The target is a DksA C4-type domain-containing protein: MMSELEQLKEDICMKSFGRSRNLALAAGQCVKCGTYDLDFRDEPSQREYKLTVWCQSCQDDFFGLGSDGEIAWEEDED

The starting antibody Fv, numbered sequentially along each chain: VH: QVQLQQSDAELVKPGASVKISCKASGYTFTDYGMHWAKQKPEQGLEWIGYIFPEVGFAKYNEKFKGKATLTADKSSSTAYMQLNSLTSEDSAVYFCKRPDSRHWGQGTTLTVSS VL: DIQMTQSPASLSVSVGETVTITCRASENVGSRLAWYQQKQGKSPQLLVYAISKLKDGVPSRFSGSGSGTQYSLKINSLQSEDFGSYYCQHVSFLSLTFGGGTRLEIK

Predicted structure:
């Protein structure tokens, strides 16, 4: 039986990403982008996958990093 | 370009409440959380909490539970922090900040004075 | 919750000297460790992100290092414009933590 907290997480993922959090976690999939490539650079990132169900790339994008940890964007230049 | 524009400085009396705003532009407001931090004069930065605007979920540093209330208005892309029961210990500069390393609001100075 | 202990709290040094500021975490914080410089009356400005990567435009005399629970910011050949306060910071999906800060004063 799914707790109220787990149902909330499922509802957020369906609304925000169009994908079931529970199914993505069971399939080894990123709930945000849908990739099955779940290589993580360190243990904290692996633990955060269990929390968010996001791959390394989606975690990095959330914190403003690109692949390999570089800043993913530059400030606009006018 | 990403901008976080905070409301103007406030001068308030002890016991009052204040609501500080942080208007976001240049990105999809609901894609990222918003952190808040406090800095007293000549002192370090303290984390207050964050809010995830998409659903209004907020998490607080235990020290600030009951002092601060975080909300967000998706239609105006604005995050808010309300501070209650103000004392001189609440006099500080308050910043909003995205989870990434680069994007800070300019700061809102709060002065609590008799 | 992760605690960040930063040292020293203040330091008075001459132009041209090399300084090292350290930040110790209560547990492994991975790679989301950043360093900020703050001038009086201004918002913090990013110097180093992801432990050791310099933000574009930051002079190469700044460098970051560390892993696990211990991290350092090193400033080689200090310049007069480097005075101010320095903070380490870690962020996760659950929280954001600052070190206590280091005030760097130029003699």
């Amino acid at each position: 039986m799914m707790s109220e907290l787990e149902q909330l997480k499922e509802d957020i993922c369906m609304k925000s990403f169009g994908r079931s959090r529970n199914l993505a976690l069971a399939a080894g999939q990123c709930v945000k982008c849908g990739t099955y490539d779940l290589d993580f650079r360190d243990e904290p990132s692996q633990r955060e996958y269990k929390l968010t169900v996001w791959c390394q790339s989606c975690q990095d994008d959330f914190f403003g990093l690109g692949s390999d940890g570089e800043i993913a964007w530059e400030e606009d230049e006018d | 370009q990403v901008q976080l524009q905070q409301s103007d400085a406030e001068l308030v009396k002890p016991g009052a409440s204040v609501k500080i705003s942080c208007k976001a532009s240049g990105y999809t407001f609901t894609d990222y959380g918003m952190h808040w931090a406090k800095q007293k004069p000549e002192q370090g930065l303290e984390w207050i909490g964050y809010i995830f605007p998409e659903v209004g979920f907020a998490k607080y540093n235990e020290k600030f539970k009951g002092k601060a209330t975080l909300t967000a208005d998706k239609s105006s892309s604005t995050a808010y922090m309300q501070l209650n029961s103000l004392t001189s210990e609440d006099s500080a500069v308050y910043f909003c900040k995205r989870p990434d390393s680069r994007h800070w609001g300019q700061g809102t100075t709060l002065t609590v004075s008799s | 919750d992760i605690q960040m202990t930063q040292s020293p709290a203040s330091l008075s040094v001459s132009v041209g000297e090399t300084v090292t500021i350290t930040c110790r975490a209560s547990e492994n914080v991975g790679s989301r460790l950043a360093w900020y410089q703050q001038k009086q009356g201004k918002s913090p400005q990013l110097l180093v992100y992801a432990i050791s990567k310099l933000k574009d435009g930051v002079p190469s005399r700044f460098s970051g290092s560390g892993s696990g629970t211990q991290y350092s910011l090193k400033i080689n050949s200090l310049q007069s414009e480097d005075f101010g306060s320095y903070y380490c910071q870690h962020v996760s999906f659950l929280s954001l933590t600052f070190g206590g800060g280091t005030r760097l004063e130029i003699k």

All structures and outcomes here are computed predictions, untested by experiment.

The first design is L:Val29Ile (H: and L: mark the heavy and light chains; target residues have no prefix). In CDR-L1, this valine only grazes Pro44. My prediction is that the mutation greatly weakens binding. The complex cannot be modelled reliably, and so faint a contact does not explain the loss. The starting design remains the incumbent, the best so far.

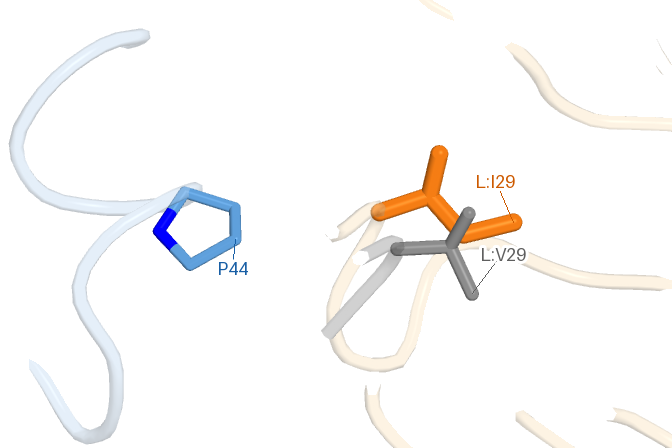
L:Val29Ile beside Pro44, with the old side chain gray, the new one orange and the target blue. Each close-up shows one of several predicted models, with close polar atoms joined by dashes; the text goes by what most predictions agree on, which may be fewer bonds.

Next comes H:Pro99Asp + H:Arg102Lys + L:Leu94Phe. In CDR-H3, the proline rests on Phe62 and Phe63 and the arginine on Ile71, while the CDR-L3 leucine meets Leu51. Note that predicted affinity falls. No dependable binding mode emerges. A carboxylate against aromatic rings may be costly, but any of the mutations could be responsible.

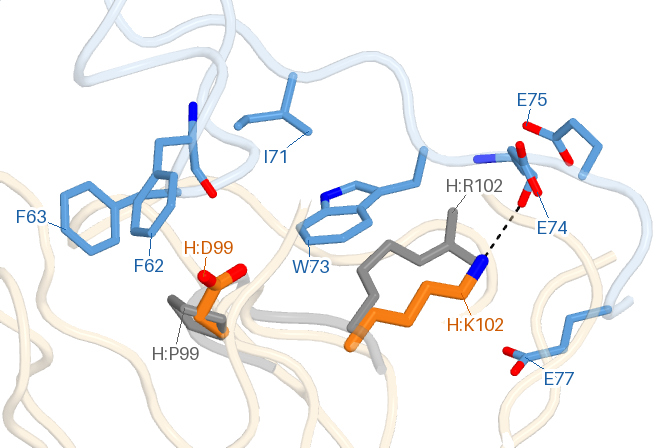
H:Pro99Asp and H:Arg102Lys near target Phe62, Phe63 and Ile71.

L:Ser31Asp changes a CDR-L1 serine that brushes Arg41 and Asp42. Under this mutation, the interface is expected to become weaker. The aspartate's contacts are uncertain, though repulsion from Asp42 might outweigh attraction to Arg41.

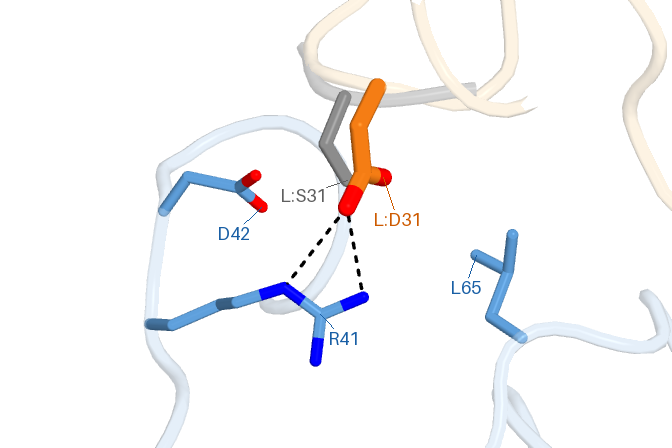
L:Ser31Asp with target Arg41, Asp42 and Leu65.

Consider H:Glu54Asp + H:Val55Leu + H:Arg102Glu. In CDR-H2, the glutamate skims Lys15 and Ser16 and the valine lies against Ile12; the arginine contacts Ile71. I predict much weaker binding. The antibody has no clear placement. Possibly the new glutamate is repelled by the target's acidic tail, but its effect is not isolated.

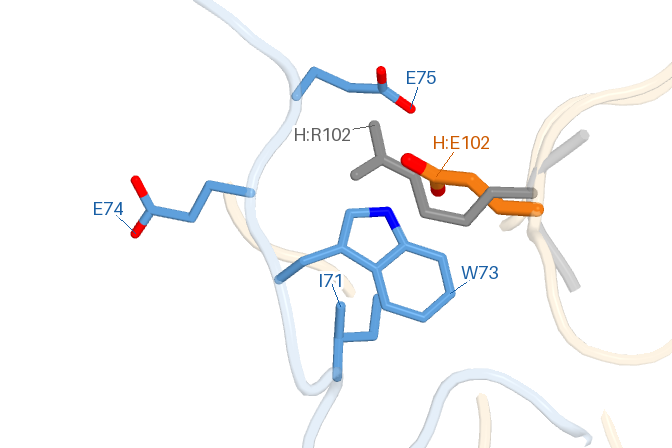
H:Arg102Glu laid onto the incumbent's pose, near target Ile71, Trp73, Glu74 and Glu75.

In H:Asp31Leu + L:Gly30Leu + L:Arg32Phe, the original aspartate just reaches Phe62, and the glycine grazes Asp42 and Pro44. The arginine forms a salt bridge with Glu48 and leans on Phe63. Predicted affinity drops sharply. Without a trustworthy structure, we can only suspect the lost salt bridge or crowding where the glycine was.

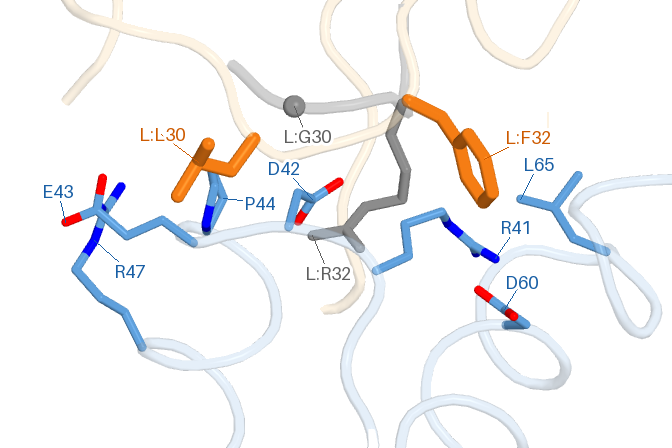
L:Arg32Phe and L:Gly30Leu overlaid on the incumbent's pose, with target Asp42, Pro44 and Arg47.

L:Ser92Glu replaces a CDR-L3 serine in light contact with Glu48 and Phe63. The modelled interface becomes far weaker. Its geometry is unresolved, but a longer, negative side chain beside Glu48 plausibly brings repulsion.

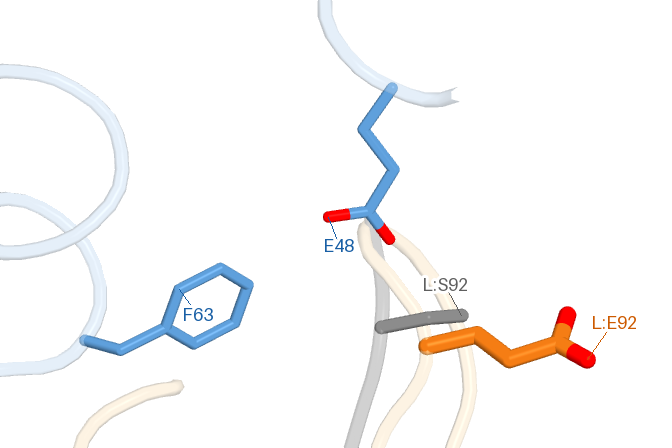
L:Ser92Glu placed on the incumbent's pose, beside target Glu48 and Phe63.

Now take H:Asp100Phe + H:His103Asn + L:Tyr49Phe. The aspartate touches Phe63, and the histidine has no lasting partner. The framework tyrosine lies against Leu65, Glu70 and Ile71, hydrogen bonding to Glu70 and the Ile71 backbone. I expect binding to weaken greatly. No convincing complex results. Phenylalanine lacks the tyrosine's hydrogen-bonding hydroxyl, although the CDR-H3 changes may matter as much.

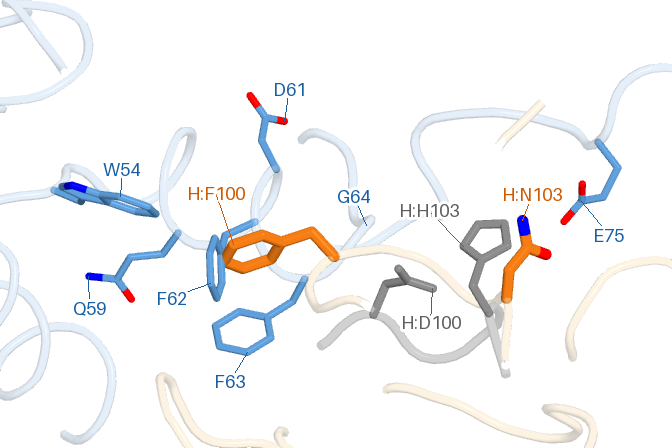
H:Asp100Phe and H:His103Asn on the incumbent's pose, with target Phe62, Phe63 and Glu75.

L:Phe93Trp enlarges a CDR-L3 ring nestled among Glu48, Thr52, Trp54, Gln59, Phe62 and Phe63; the residue's backbone also hydrogen bonds to Glu48. Computed affinity declines. The new ring cannot be located with confidence, but an indole may be too bulky for this pocket. The starting design is still the incumbent.

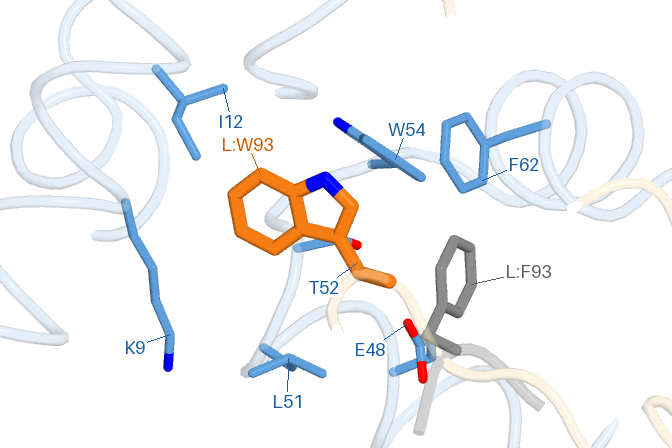
L:Phe93Trp among target Glu48, Thr52, Trp54 and Phe62.

H:Ser101Thr + H:Arg102Phe + L:Phe93Tyr alters that same pocket residue, along with a CDR-H3 serine grazing Phe63 and the arginine on Ile71. Under these mutations, the interface is predicted to become far stronger, and this design becomes the incumbent.

The antibody shifts on the target. H:Thr101 rests on Phe63 and hydrogen bonds to its backbone, while H:Phe102 covers Phe63 and Gly64. L:Tyr93 keeps the backbone bond to Glu48 and contacts Thr52, Trp54, Phe62 and Phe63. Elsewhere, H:Asp31 gains a hydrogen bond to Ser16, and H:Tyr32 to Lys32. H:Lys74 escapes the like charge of Lys15, while H:Pro99 and H:Asp100 let go of Phe63. Better packing and hydrogen bonding probably contribute, but no single mutation can take the credit.

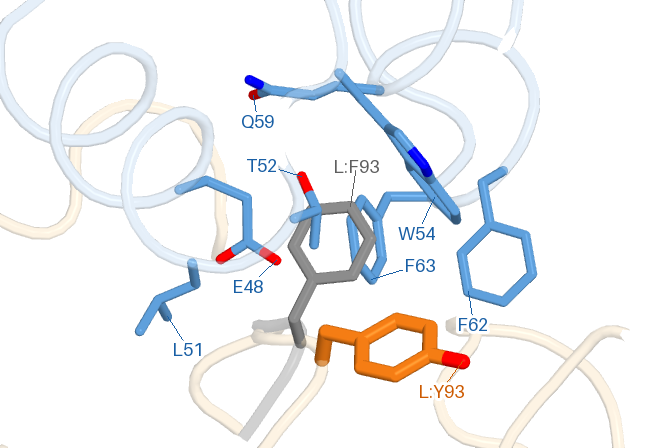
L:Phe93Tyr among target Glu48, Thr52, Trp54, Phe62 and Phe63.

H:Thr101Trp + L:Arg32Thr + L:Tyr93Met replaces the threonine on Phe63, the pocket tyrosine, and an arginine that now pairs with Glu48, touches Leu65 and hydrogen bonds to Ser45 and Gln59. My prediction is a large loss of binding. The new contacts are unclear. Removing both a salt bridge and an aromatic ring could be to blame, as could the tryptophan's bulk.

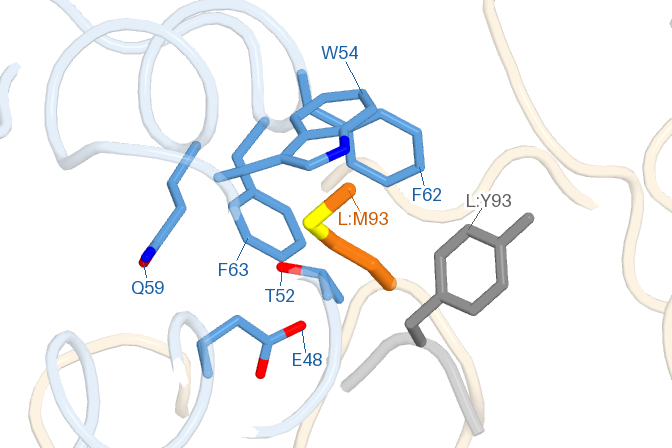
L:Tyr93Met with target Thr52, Trp54, Phe62 and Phe63.

H:Phe52Leu changes a CDR-H2 ring lying against Ile12, on a target helix. Note that predicted affinity improves, so the mutation joins the incumbent. Leucine keeps the Ile12 contact, while L:Arg32 loses its bond to Ser45. A smaller aliphatic side chain may fit the helix more comfortably, though the contacts alone do not explain the gain.

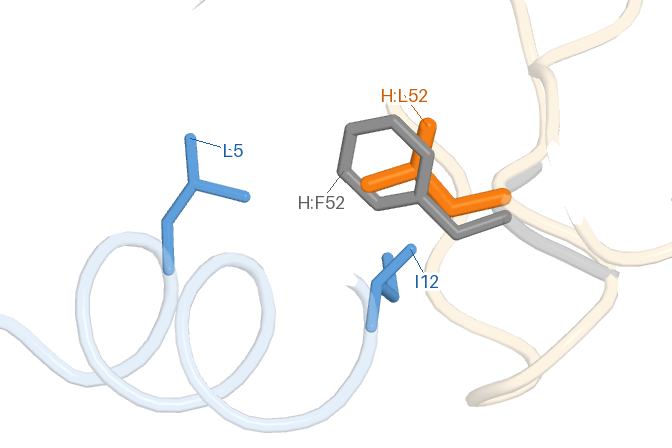
H:Phe52Leu beside target Leu5 and Ile12.

L:Val29Ile returns on this new background, where the valine still grazes Pro44. The modelled interface becomes neither appreciably stronger nor weaker, and the incumbent stays. Isoleucine brushes Pro44 and Arg47, and L:Arg32 regains its bond to Ser45. The contrast with the first design suggests that tolerance here depends on the rest of the interface.

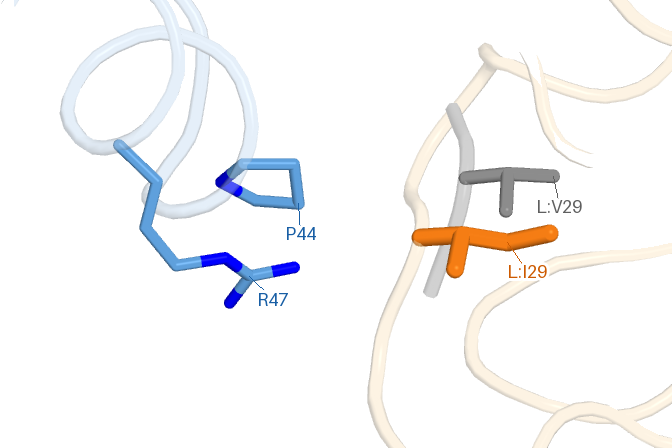
L:Val29Ile beside target Pro44 and Arg47.

L:Arg32Trp exchanges the arginine that pairs with Glu48, hydrogen bonds to Gln59 and touches Leu65. I predict far weaker binding. Tryptophan meets Pro44, Gln59, Asp60 and Phe63 and hydrogen bonds to Ser45, while L:Ser31 gains bonds to Arg41 and Asp42. However, the Glu48 salt bridge disappears, as do the bridge from L:Glu27 to Arg47 and the packing of H:Thr101 against Phe63. The new contacts apparently cannot make up for these losses.

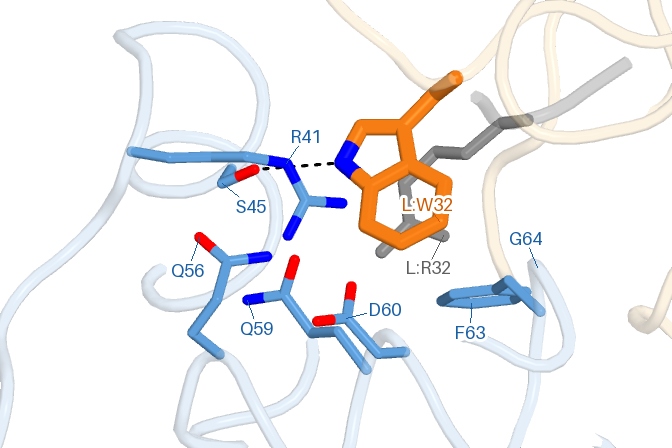
L:Arg32Trp among target Ser45, Gln59, Asp60 and Phe63.

Turn to H:Tyr32Phe + H:Val55Ile + L:Tyr93Phe. The CDR-H1 tyrosine hydrogen bonds to Lys32 and rests on Trp54 and Phe62, the valine meets Leu8 and Ile12, and L:Tyr93 fills its aromatic pocket. Computed affinity falls steeply. No reliable arrangement is found. Both tyrosines lose their hydroxyls, which may matter, but the larger isoleucine cannot be ruled out.

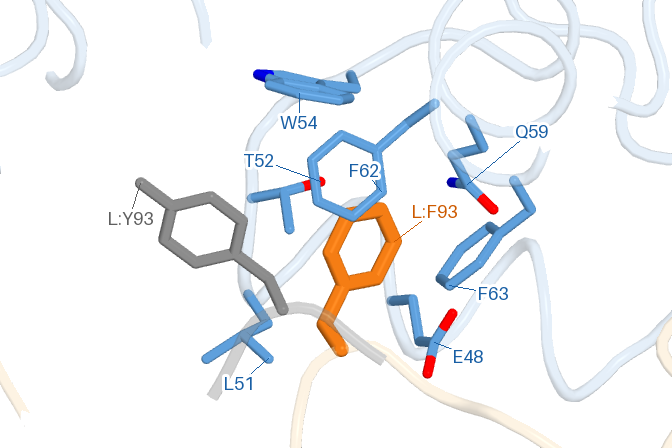
L:Tyr93Phe with target Glu48, Trp54, Gln59, Phe62 and Phe63.

H:Tyr32Leu + H:Phe102Tyr + L:Tyr93Phe changes the same tyrosines, both against Trp54 and Phe62, plus the ring covering Phe63 and Gly64. The interface is expected to become much weaker. Its structure is again uncertain. Like the previous design, this one removes the group that bonds to Lys32 and the L:Tyr93 hydroxyl, which suggests a shared cause without proving it.

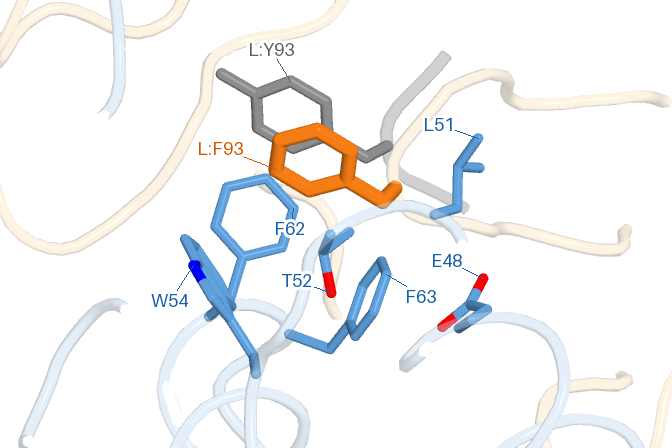
L:Tyr93Phe with target Leu51, Thr52, Trp54, Phe62 and Phe63.

The best design overall carries H:Phe52Leu + H:Ser101Thr + H:Arg102Phe + L:Phe93Tyr, has a confidently modelled interface, and is predicted to bind far better than the start: VH: QVQLQQSDAELVKPGASVKISCKASGYTFTDYGMHWAKQKPEQGLEWIGYILPEVGFAKYNEKFKGKATLTADKSSSTAYMQLNSLTSEDSAVYFCKRPDTFHWGQGTTLTVSS VL: DIQMTQSPASLSVSVGETVTITCRASENVGSRLAWYQQKQGKSPQLLVYAISKLKDGVPSRFSGSGSGTQYSLKINSLQSEDFGSYYCQHVSYLSLTFGGGTRLEIK

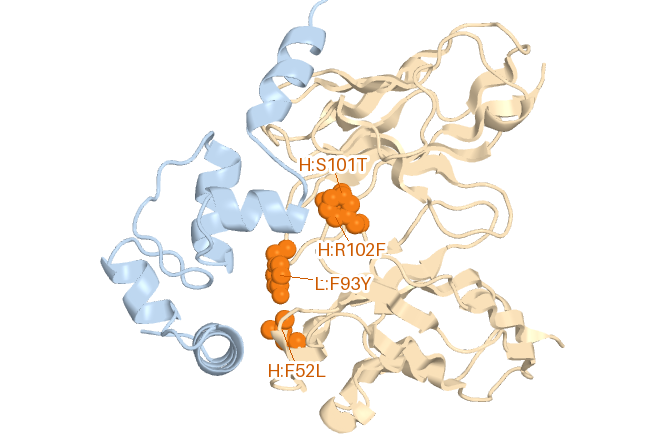
The final complex, with the target pale blue, the binder pale orange and the mutated side chains as orange spheres.

The predictions favor a binder that surrounds the target's aromatic patch of Trp54, Phe62 and Phe63. That means tyrosines at L:93 and H:32, the latter also reaching Lys32, a small hydrogen-bonding threonine at H:101, and phenylalanine at H:102, although these choices are supported only in combination. Along the helix bearing Leu5, Leu8 and Ile12, the contacts are hydrophobic, with leucine preferred to phenylalanine at H:52, alongside H:Val55 and H:Phe57. Complementary charges border these patches: L:Arg32 with Glu48 is the best supported, joined by L:Glu27 with Arg47 and H:Glu54 with Lys15.

The predictions disfavor acidic side chains at L:31 and L:92, near the target's own carboxylates, and tryptophan at L:32 or L:93. Isoleucine at L:29 offers no predicted gain.